# Mutations in a minibinder against PqqD

The target is the bacterial pyrroloquinoline quinone biosynthesis peptide chaperone PqqD.

Target sequence: MPSIGEIRSPGASTDRMMSDLHLPRLGRGVRLKYDPVRQTQMLLRPEGALALNSSATVVLELCDGKRTVQEIIAELEAKYESTDIADDIRDLLASLAELGVVVYADR

Starting binder sequence: MSKKELIIQTLYLLQAYESLLAFRIQFSQQIKNKKSLDSLKKLKKKLKKEIDKYIKIFSKSKNEKIKKEGKKIKRSMKRLLKRLKKYIKKNQ

Here is the predicted structure of the unmutated complex.
Amino acid sequence: MPSIGEIRSPGASTDRMMSDLHLPRLGRGVRLKYDPVRQTQMLLRPEGALALNSSATVVLELCDGKRTVQEIIAELEAKYESTDIADDIRDLLASLAELGVVVYADR
Amino acid sequence: MSKKELIIQTLYLLQAYESLLAFRIQFSQQIKNKKSLDSLKKLKKKLKKEIDKYIKIFSKSKNEKIKKEGKKIKRSMKRLLKRLKKYIKKNQ
Repeated sequence: MPSIGEIRSPGASTDRMMSDLHLPRLGRGVRLKYDPVRQTQMLLRPEGALALNSSATVVLELCDGKRTVQEIIAELEAKYESTDIADDIRDLLASLAELGVVVYADR
Repeated sequence: MSKKELIIQTLYLLQAYESLLAFRIQFSQQIKNKKSLDSLKKLKKKLKKEIDKYIKIFSKSKNEKIKKEGKKIKRSMKRLLKRLKKYIKKNQ
């Protein structure tokens, strides 16, 4: 298994470590809305809606502009009693940021 | 590529990223809680199905950004599948 810190893409790894200091929040026109019929959160964008699983919901609810990526990771690792999900959380947030679902703010 | 196709492929990317995270959390928790091998074999089957689904969707995209993101997801899902197979074999 790859260790923590092993690089999947050499250039992207440096940018990822700097991103741990960012403060993700939902992008413009992006919001979460609970659907009581489906009993799930919906990610709403002008382009459409996506039903979220519970994992994505928890990550996006922590994107409040007040938590760093590092703090989000620590909260989720504690919640799930896992130390093996940090890179997945980083990858999810970075890709959501590239797609405009979240935006990063610097401290 | 049309704006409609780009929107659909972007939604598939978001769906794929949330699936990858969910699979990682499930794997981590099942190992930690010493869940049965049958439970892990079901997880492996679901993950393989998701990999096959997303390979089809993203490999055909004409948008280079979608293609690059799809490659990252495929690689990450395949790594997780390999770890899951290894864990199952070790504990048979």

All structures and binding outcomes here are computed predictions, not measurements.

## p.Glu18Asp

What happens when p.Glu18Asp shortens an acidic side chain on the binder's first helix?

The candidate ranks worse than the starting design. Glu18 lies against target Leu52, Asn53 and Ala56 and hydrogen-bonds with Asn53. With aspartate, the binder has no reliable placement, perhaps because the shorter side chain cannot reach as well.

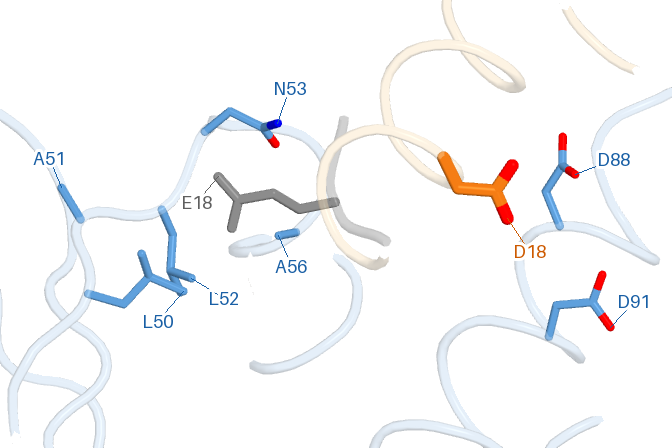
Binder p.Glu18Asp is overlaid on the earlier pose, with the old side chain gray, the new one orange and target residues, including Leu52, Asn53 and Ala56, blue. Throughout, dashed lines are the polar contacts of just the one model drawn; some don't hold up in repeat predictions, and the text doesn't count them.

## p.Lys32Arg

How does p.Lys32Arg, exchanging positive residues on the same helix, fare?

It is predicted to be harmful. Binder Lys32 forms a salt bridge with target Glu81. Arginine keeps the charge, yet the complex becomes uncertain, which that contact does not explain.

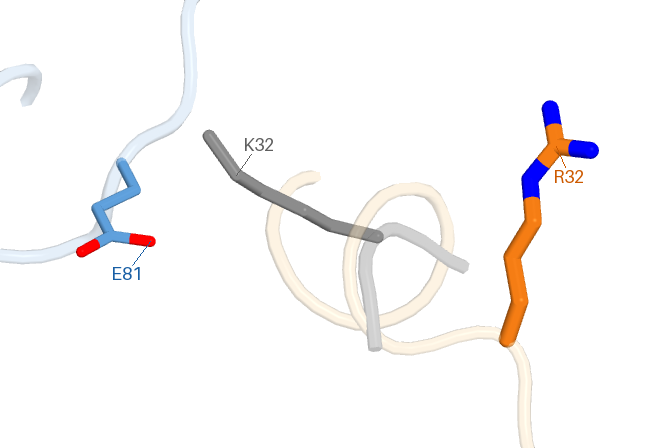
Binder p.Lys32Arg is overlaid beside target Glu81.

## p.Phe27Trp

What does a larger aromatic group, p.Phe27Trp, do on the first helix?

This candidate is expected to be a weaker binder. Phe27 has no consistent partner on the target, and the tryptophan version cannot be placed reliably, so the contacts offer no reason.

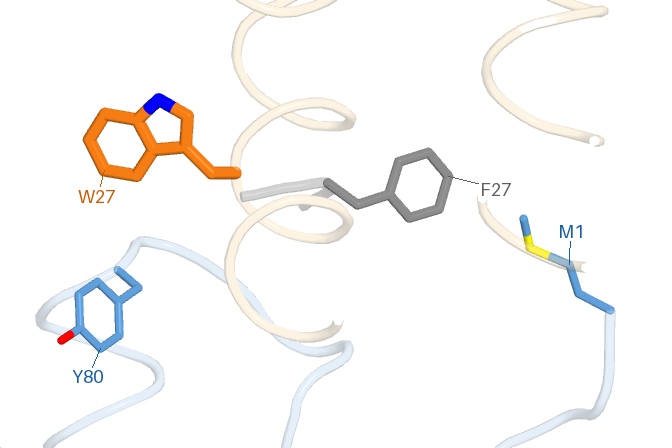
An overlay shows binder p.Phe27Trp with target Met1 and Tyr80.

## p.Arg83Asn

What follows from p.Arg83Asn on the binder's third helix?

The mutation is predicted to be damaging. Arg83 pairs with the negative charge of target Asp84. Short, neutral asparagine cannot make that salt bridge, which may be why no clear binding arrangement emerges.

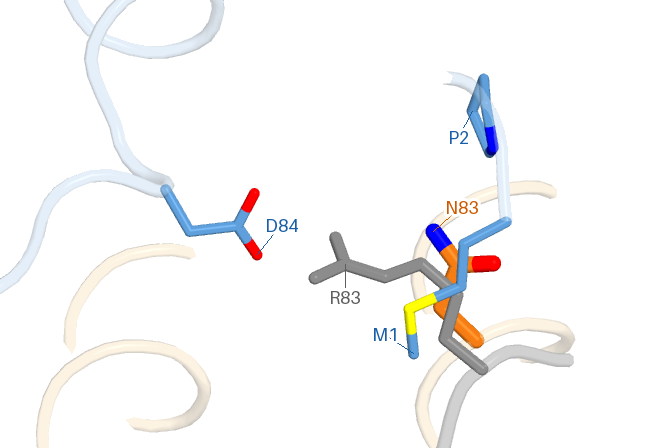
Binder p.Arg83Asn is superimposed near target Met1, Pro2 and Asp84.

## p.Ala22Val

How does the first helix respond to p.Ala22Val?

The candidate ranks worse, leaving the starting sequence as the best design so far. Binder Ala22 only grazes target Asn53 and Ser55, and with valine the fit is uncertain. Valine's branching may crowd this spot or suit the helix less well.

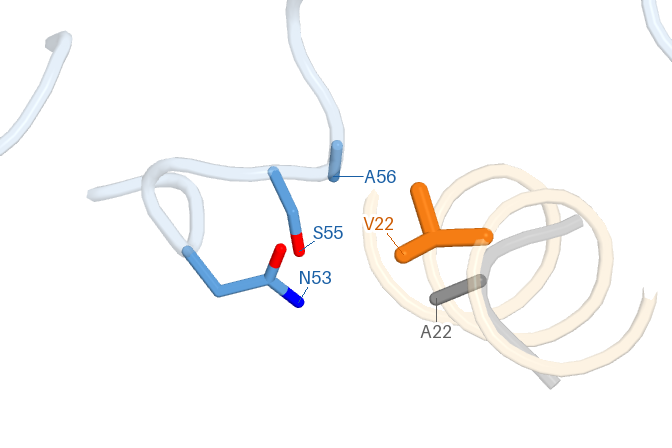
Binder p.Ala22Val appears with target Asn53, Ser55 and Ala56.

## p.Ser28Asn

What comes of p.Ser28Asn, which trades a hydroxyl for an amide on the first helix?

It ranks far better and becomes the best design so far. Binder Ser28 hydrogen-bonds to target Ser82, whereas Asn28 bonds to both Ser82 and Asp84. The longer amide, able to donate and accept hydrogen bonds, seems well matched to this target loop.

Packing also shifts elsewhere. Binder Leu11, Tyr17 and Leu20 pick up target Leu99, Asp91 and Asp88, respectively, while binder Ile7, Leu13 and Leu14 let go of target Glu47, Leu99 and Val101. The benefit may therefore extend beyond the new bond.

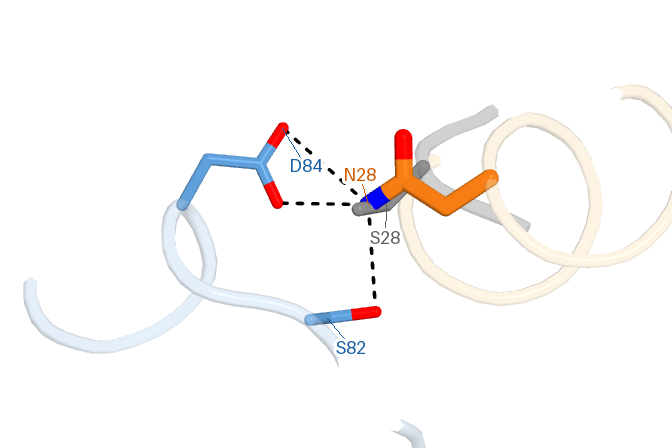
Binder p.Ser28Asn is shown with target Ser82 and Asp84.

## p.Ala22Gly

With Asn28 carried forward, what does p.Ala22Gly do?

It is predicted to be very harmful. Binder Ala22 makes only glancing contact with target Asn53 and Ser55, yet removing its methyl group leaves the complex unresolved. Glycine and valine both favor helices less than alanine does, which could account for both results.

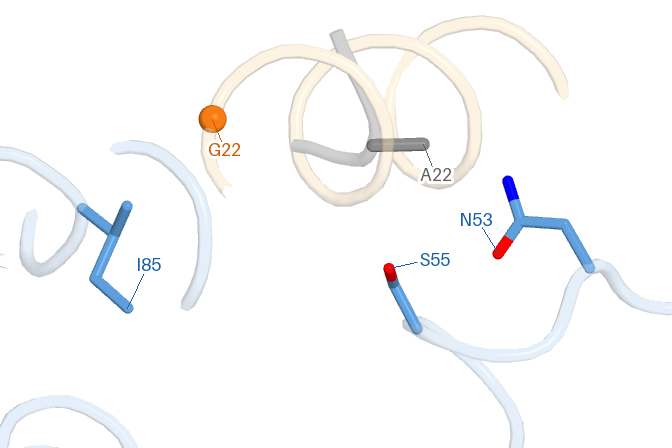
Binder p.Ala22Gly is overlaid near target Asn53, Ser55 and Ile85.

## p.Leu21Ile

What is the effect of p.Leu21Ile, which moves a branch point midway along the first helix?

A much weaker binder is expected. Leu21 nestles among target Ser55, Ile85, Asp88 and Ile89, while the isoleucine candidate finds no dependable position. The side chains are equal in size, so shape or helix preference probably matters.

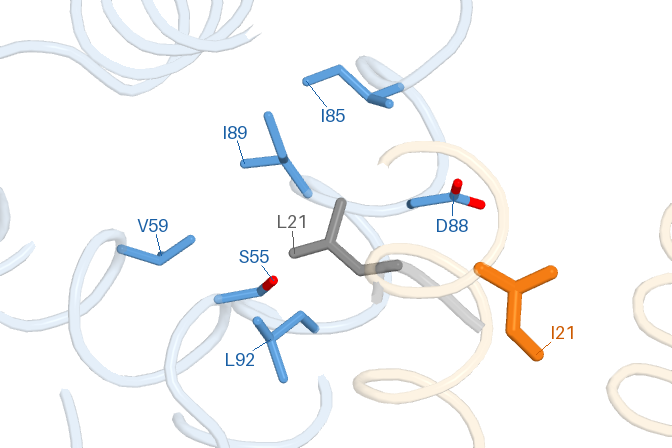
An overlay places binder p.Leu21Ile among target Ser55, Ile85, Asp88 and Ile89.

## p.Leu21Asp

And what of a charge at that position, through p.Leu21Asp?

The candidate ranks far worse and has no trustworthy docked structure. Aspartate would replace leucine's nonpolar contact with target Ile85 and Ile89 with a partly buried charge, which target Asp88 would likely repel.

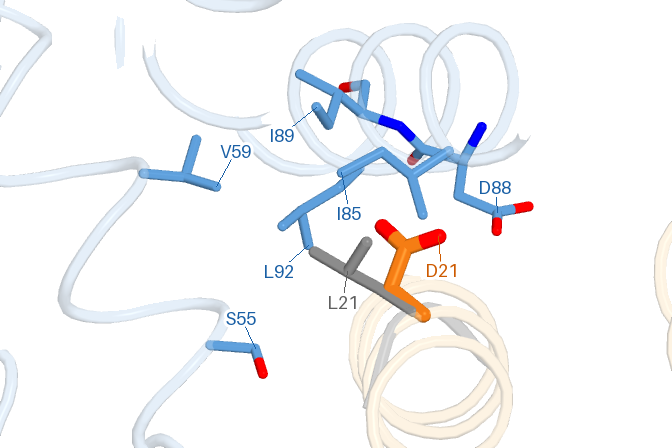
Binder p.Leu21Asp is superimposed among target Ser55, Ile85, Asp88 and Ile89.

## p.Lys32Asn

How does p.Lys32Asn compare with the best design so far?

It is predicted to be highly damaging. Asparagine lacks the length and charge that let binder Lys32 pair with target Glu81. Losing that salt bridge plausibly explains why the binder's position becomes uncertain.

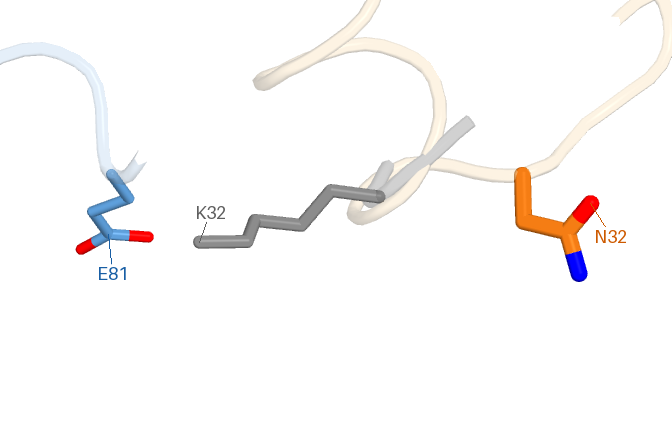
An overlay shows binder p.Lys32Asn with target Glu81.

## p.Leu20His

What happens when p.Leu20His puts a polar ring on the first helix?

The ranking is far worse. Binder Leu20 rests against target Asp88, and histidine yields no convincing complex. Its rigid ring may fit poorly or support the helix less, though the contact alone does not settle this.

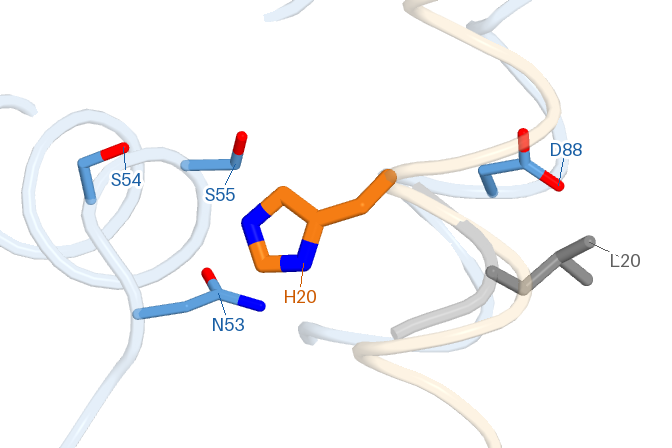
Binder p.Leu20His is overlaid with target Asn53, Ser54, Ser55 and Asp88.

## p.Glu18Gln

What does p.Glu18Gln do by removing a charge while keeping the side chain's length?

It is predicted to be advantageous, and this candidate becomes the best design so far. Binder Gln18 retains glutamate's contacts with target Leu52, Asn53 and Ala56, and adds hydrogen bonds to the Ala51 backbone and the Asn53 side chain. Unlike a carboxylate, its amide can donate to a backbone carbonyl, a likely reason for the gain. The earlier aspartate offered neither this donor nor this reach.

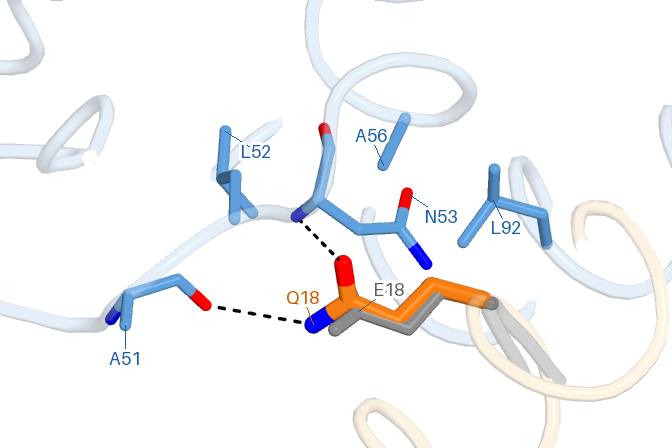
Binder p.Glu18Gln appears with target Ala51, Leu52, Asn53 and Ala56.

## p.Lys32Arg

How does p.Lys32Arg fare in a binder carrying Gln18 and Asn28?

Here it is predicted to be harmless, ranking about the same, and Lys32 stays. Arginine preserves the salt bridge with target Glu81 and adds a hydrogen bond to its backbone, without evident benefit. The same mutation ranked worse in the starting design, so its effect depends on the surrounding sequence.

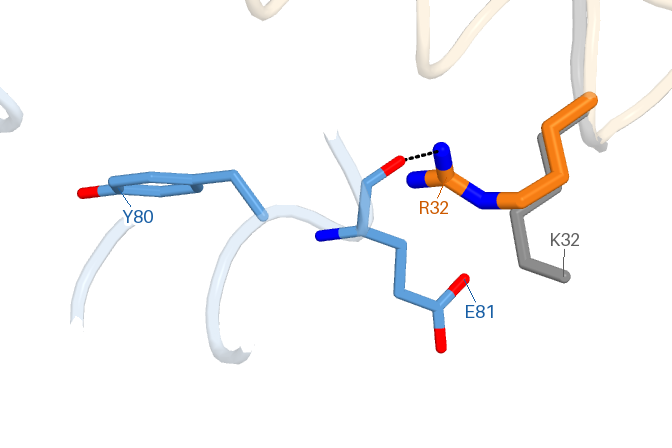
Binder p.Lys32Arg is shown beside target Tyr80 and Glu81.

## p.Tyr17Phe

What follows when p.Tyr17Phe removes a hydroxyl from the first helix?

The candidate is expected to be a much weaker binder. Tyr17 lies along target Asp91, Leu92 and Ser95, and phenylalanine loses Asp91. Binder Leu11 also leaves target Leu50 and Leu99, and binder Leu21 leaves target Asp88, although binder Ile7 and Leu14 gain target Glu47 and Leu50, respectively. The hydroxyl may help seat the whole helix against this partly polar surface.

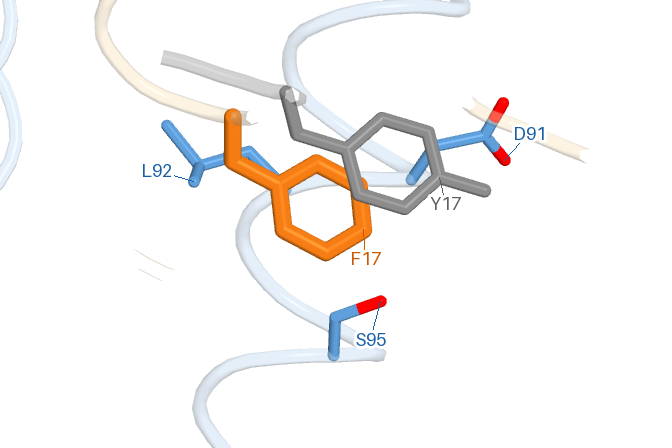
Binder p.Tyr17Phe appears with target Asp91, Leu92 and Ser95.

## p.Gln15Phe

How does the first helix take an aromatic ring through p.Gln15Phe?

The mutation is predicted to be tolerated, with little change in rank, and is not kept. Binder Gln15 hydrogen-bonds to the backbone of target Ala51, whereas phenylalanine merely brushes target Leu50 and Leu52. Binder Gln18 loses its added bonds too, while the backbone of binder Leu14 gains one to target Ser95, possibly offsetting the losses.

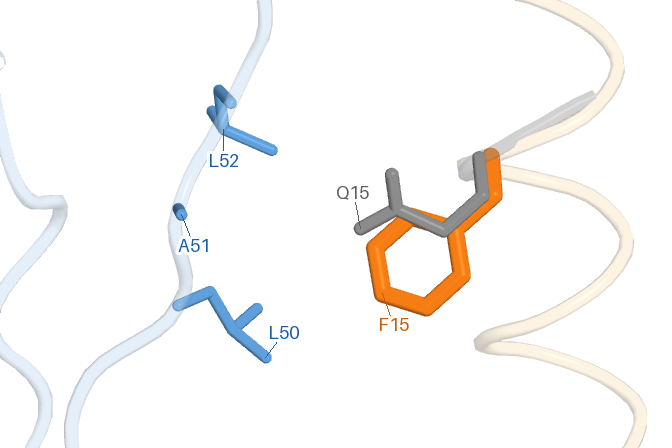
Binder p.Gln15Phe is shown with target Leu50, Ala51 and Leu52.

## p.Gln29Met

What results from p.Gln29Met, a polar-to-nonpolar exchange on the first helix?

It ranks far worse. Binder Gln29 only skims target Tyr80, yet with methionine the complex is poorly defined. So slight a contact does not explain so large a drop.

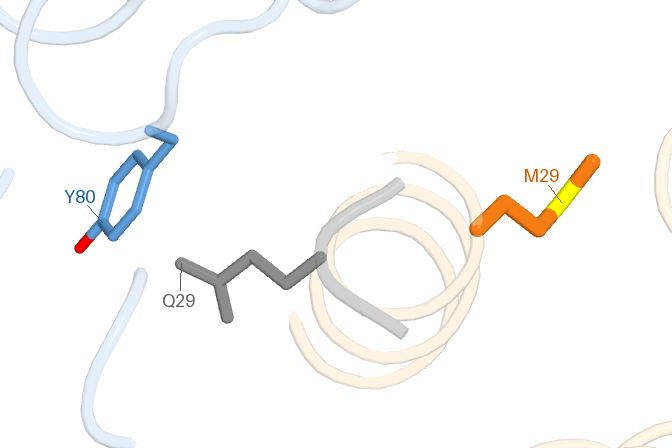
Binder p.Gln29Met is superimposed beside target Tyr80.

## p.Tyr17Glu

What if p.Tyr17Glu replaces the binder's aromatic ring with an acid?

This is predicted to be severely damaging, with no reliable placement. Glutamate gives up the ring that covers target Leu92 and Ser95 and may repel target Asp91. Together with the phenylalanine result, this suggests that both ring and hydroxyl matter.

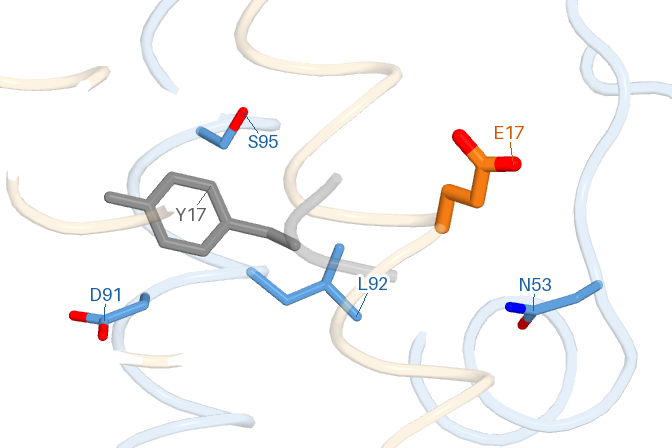
An overlay shows binder p.Tyr17Glu with target Asp91, Leu92 and Ser95.

## p.Ile25Leu

Where does p.Ile25Leu, also on the first helix, leave the ranking?

It is about unchanged, so Ile25 stays. Binder Ile25 leans on target Tyr80, and leucine keeps that contact while also reaching target Ile85. Either nonpolar shape appears adequate here.

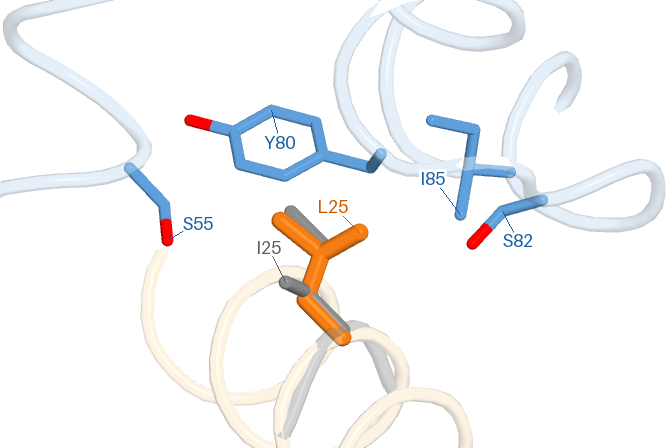
Binder p.Ile25Leu appears with target Tyr80 and Ile85.

## p.Leu21Ile

What does p.Leu21Ile do with binder Gln18 in place?

It ranks far worse, as it did before. Leu21 still fits among target Ser55, Ile85, Asp88 and Ile89, and isoleucine again leaves the arrangement in doubt. Branching next to the backbone seems unsuitable in both settings.

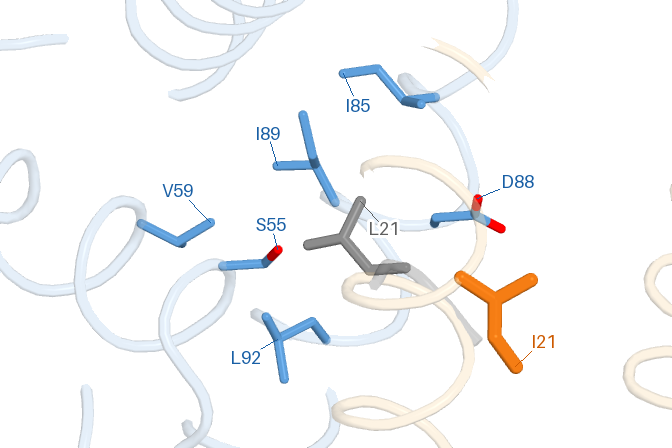
Binder p.Leu21Ile is overlaid among target Ser55, Ile85, Asp88 and Ile89.

## The design with p.Glu18Gln and p.Ser28Asn

Which design comes out best overall?

The binder carrying p.Ser28Asn and p.Glu18Gln ranks far better than the start and has a confidently predicted interface.

Final sequence: MSKKELIIQTLYLLQAYQSLLAFRIQFNQQIKNKKSLDSLKKLKKKLKKEIDKYIKIFSKSKNEKIKKEGKKIKRSMKRLLKRLKKYIKKNQ

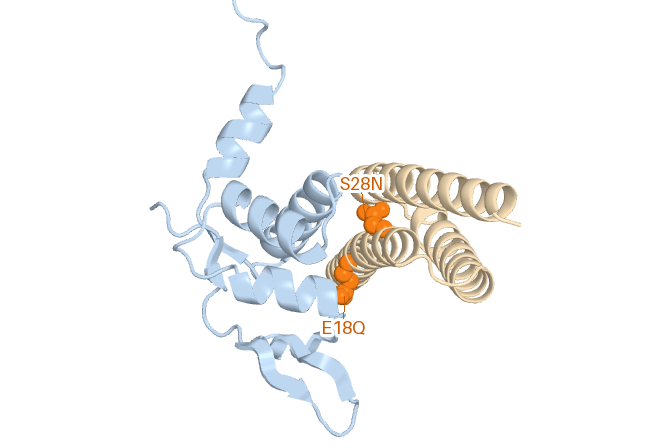
The whole complex shows the target in pale blue and the binder in pale orange, with binder Gln18 and Asn28 as orange spheres.

What does PqqD want from a binder?

The predictions favor one main helix combining nonpolar packing with neutral amides. Binder Leu11 and Leu14 cover target Leu50, Leu96 and Leu99. Tyrosine is preferred at binder position 17 and leucine at 21, while 25 accepts isoleucine or leucine. Glutamine at 18 and asparagine at 28 supply hydrogen bonds to target Ala51 and Asn53, and to target Ser82 and Asp84, respectively.

Positive residues complement the target's acids. Lysine or, in the final sequence, arginine at binder position 32 pairs with target Glu81. Binder Arg24, Lys65, Lys72 and Arg83 meet target Asp88, Glu98, Asp91 and Asp84, respectively, though of these only Arg83 was varied.

On the binder, the predictions argue against acids at 17 and 21, phenylalanine at 17, isoleucine at 21, aspartate at 18, and asparagine at 32 or 83. They also favor keeping Leu20, Ala22, Phe27 and Gln29, where the replacements tried rank worse even though these residues have limited or no steady contact with the target.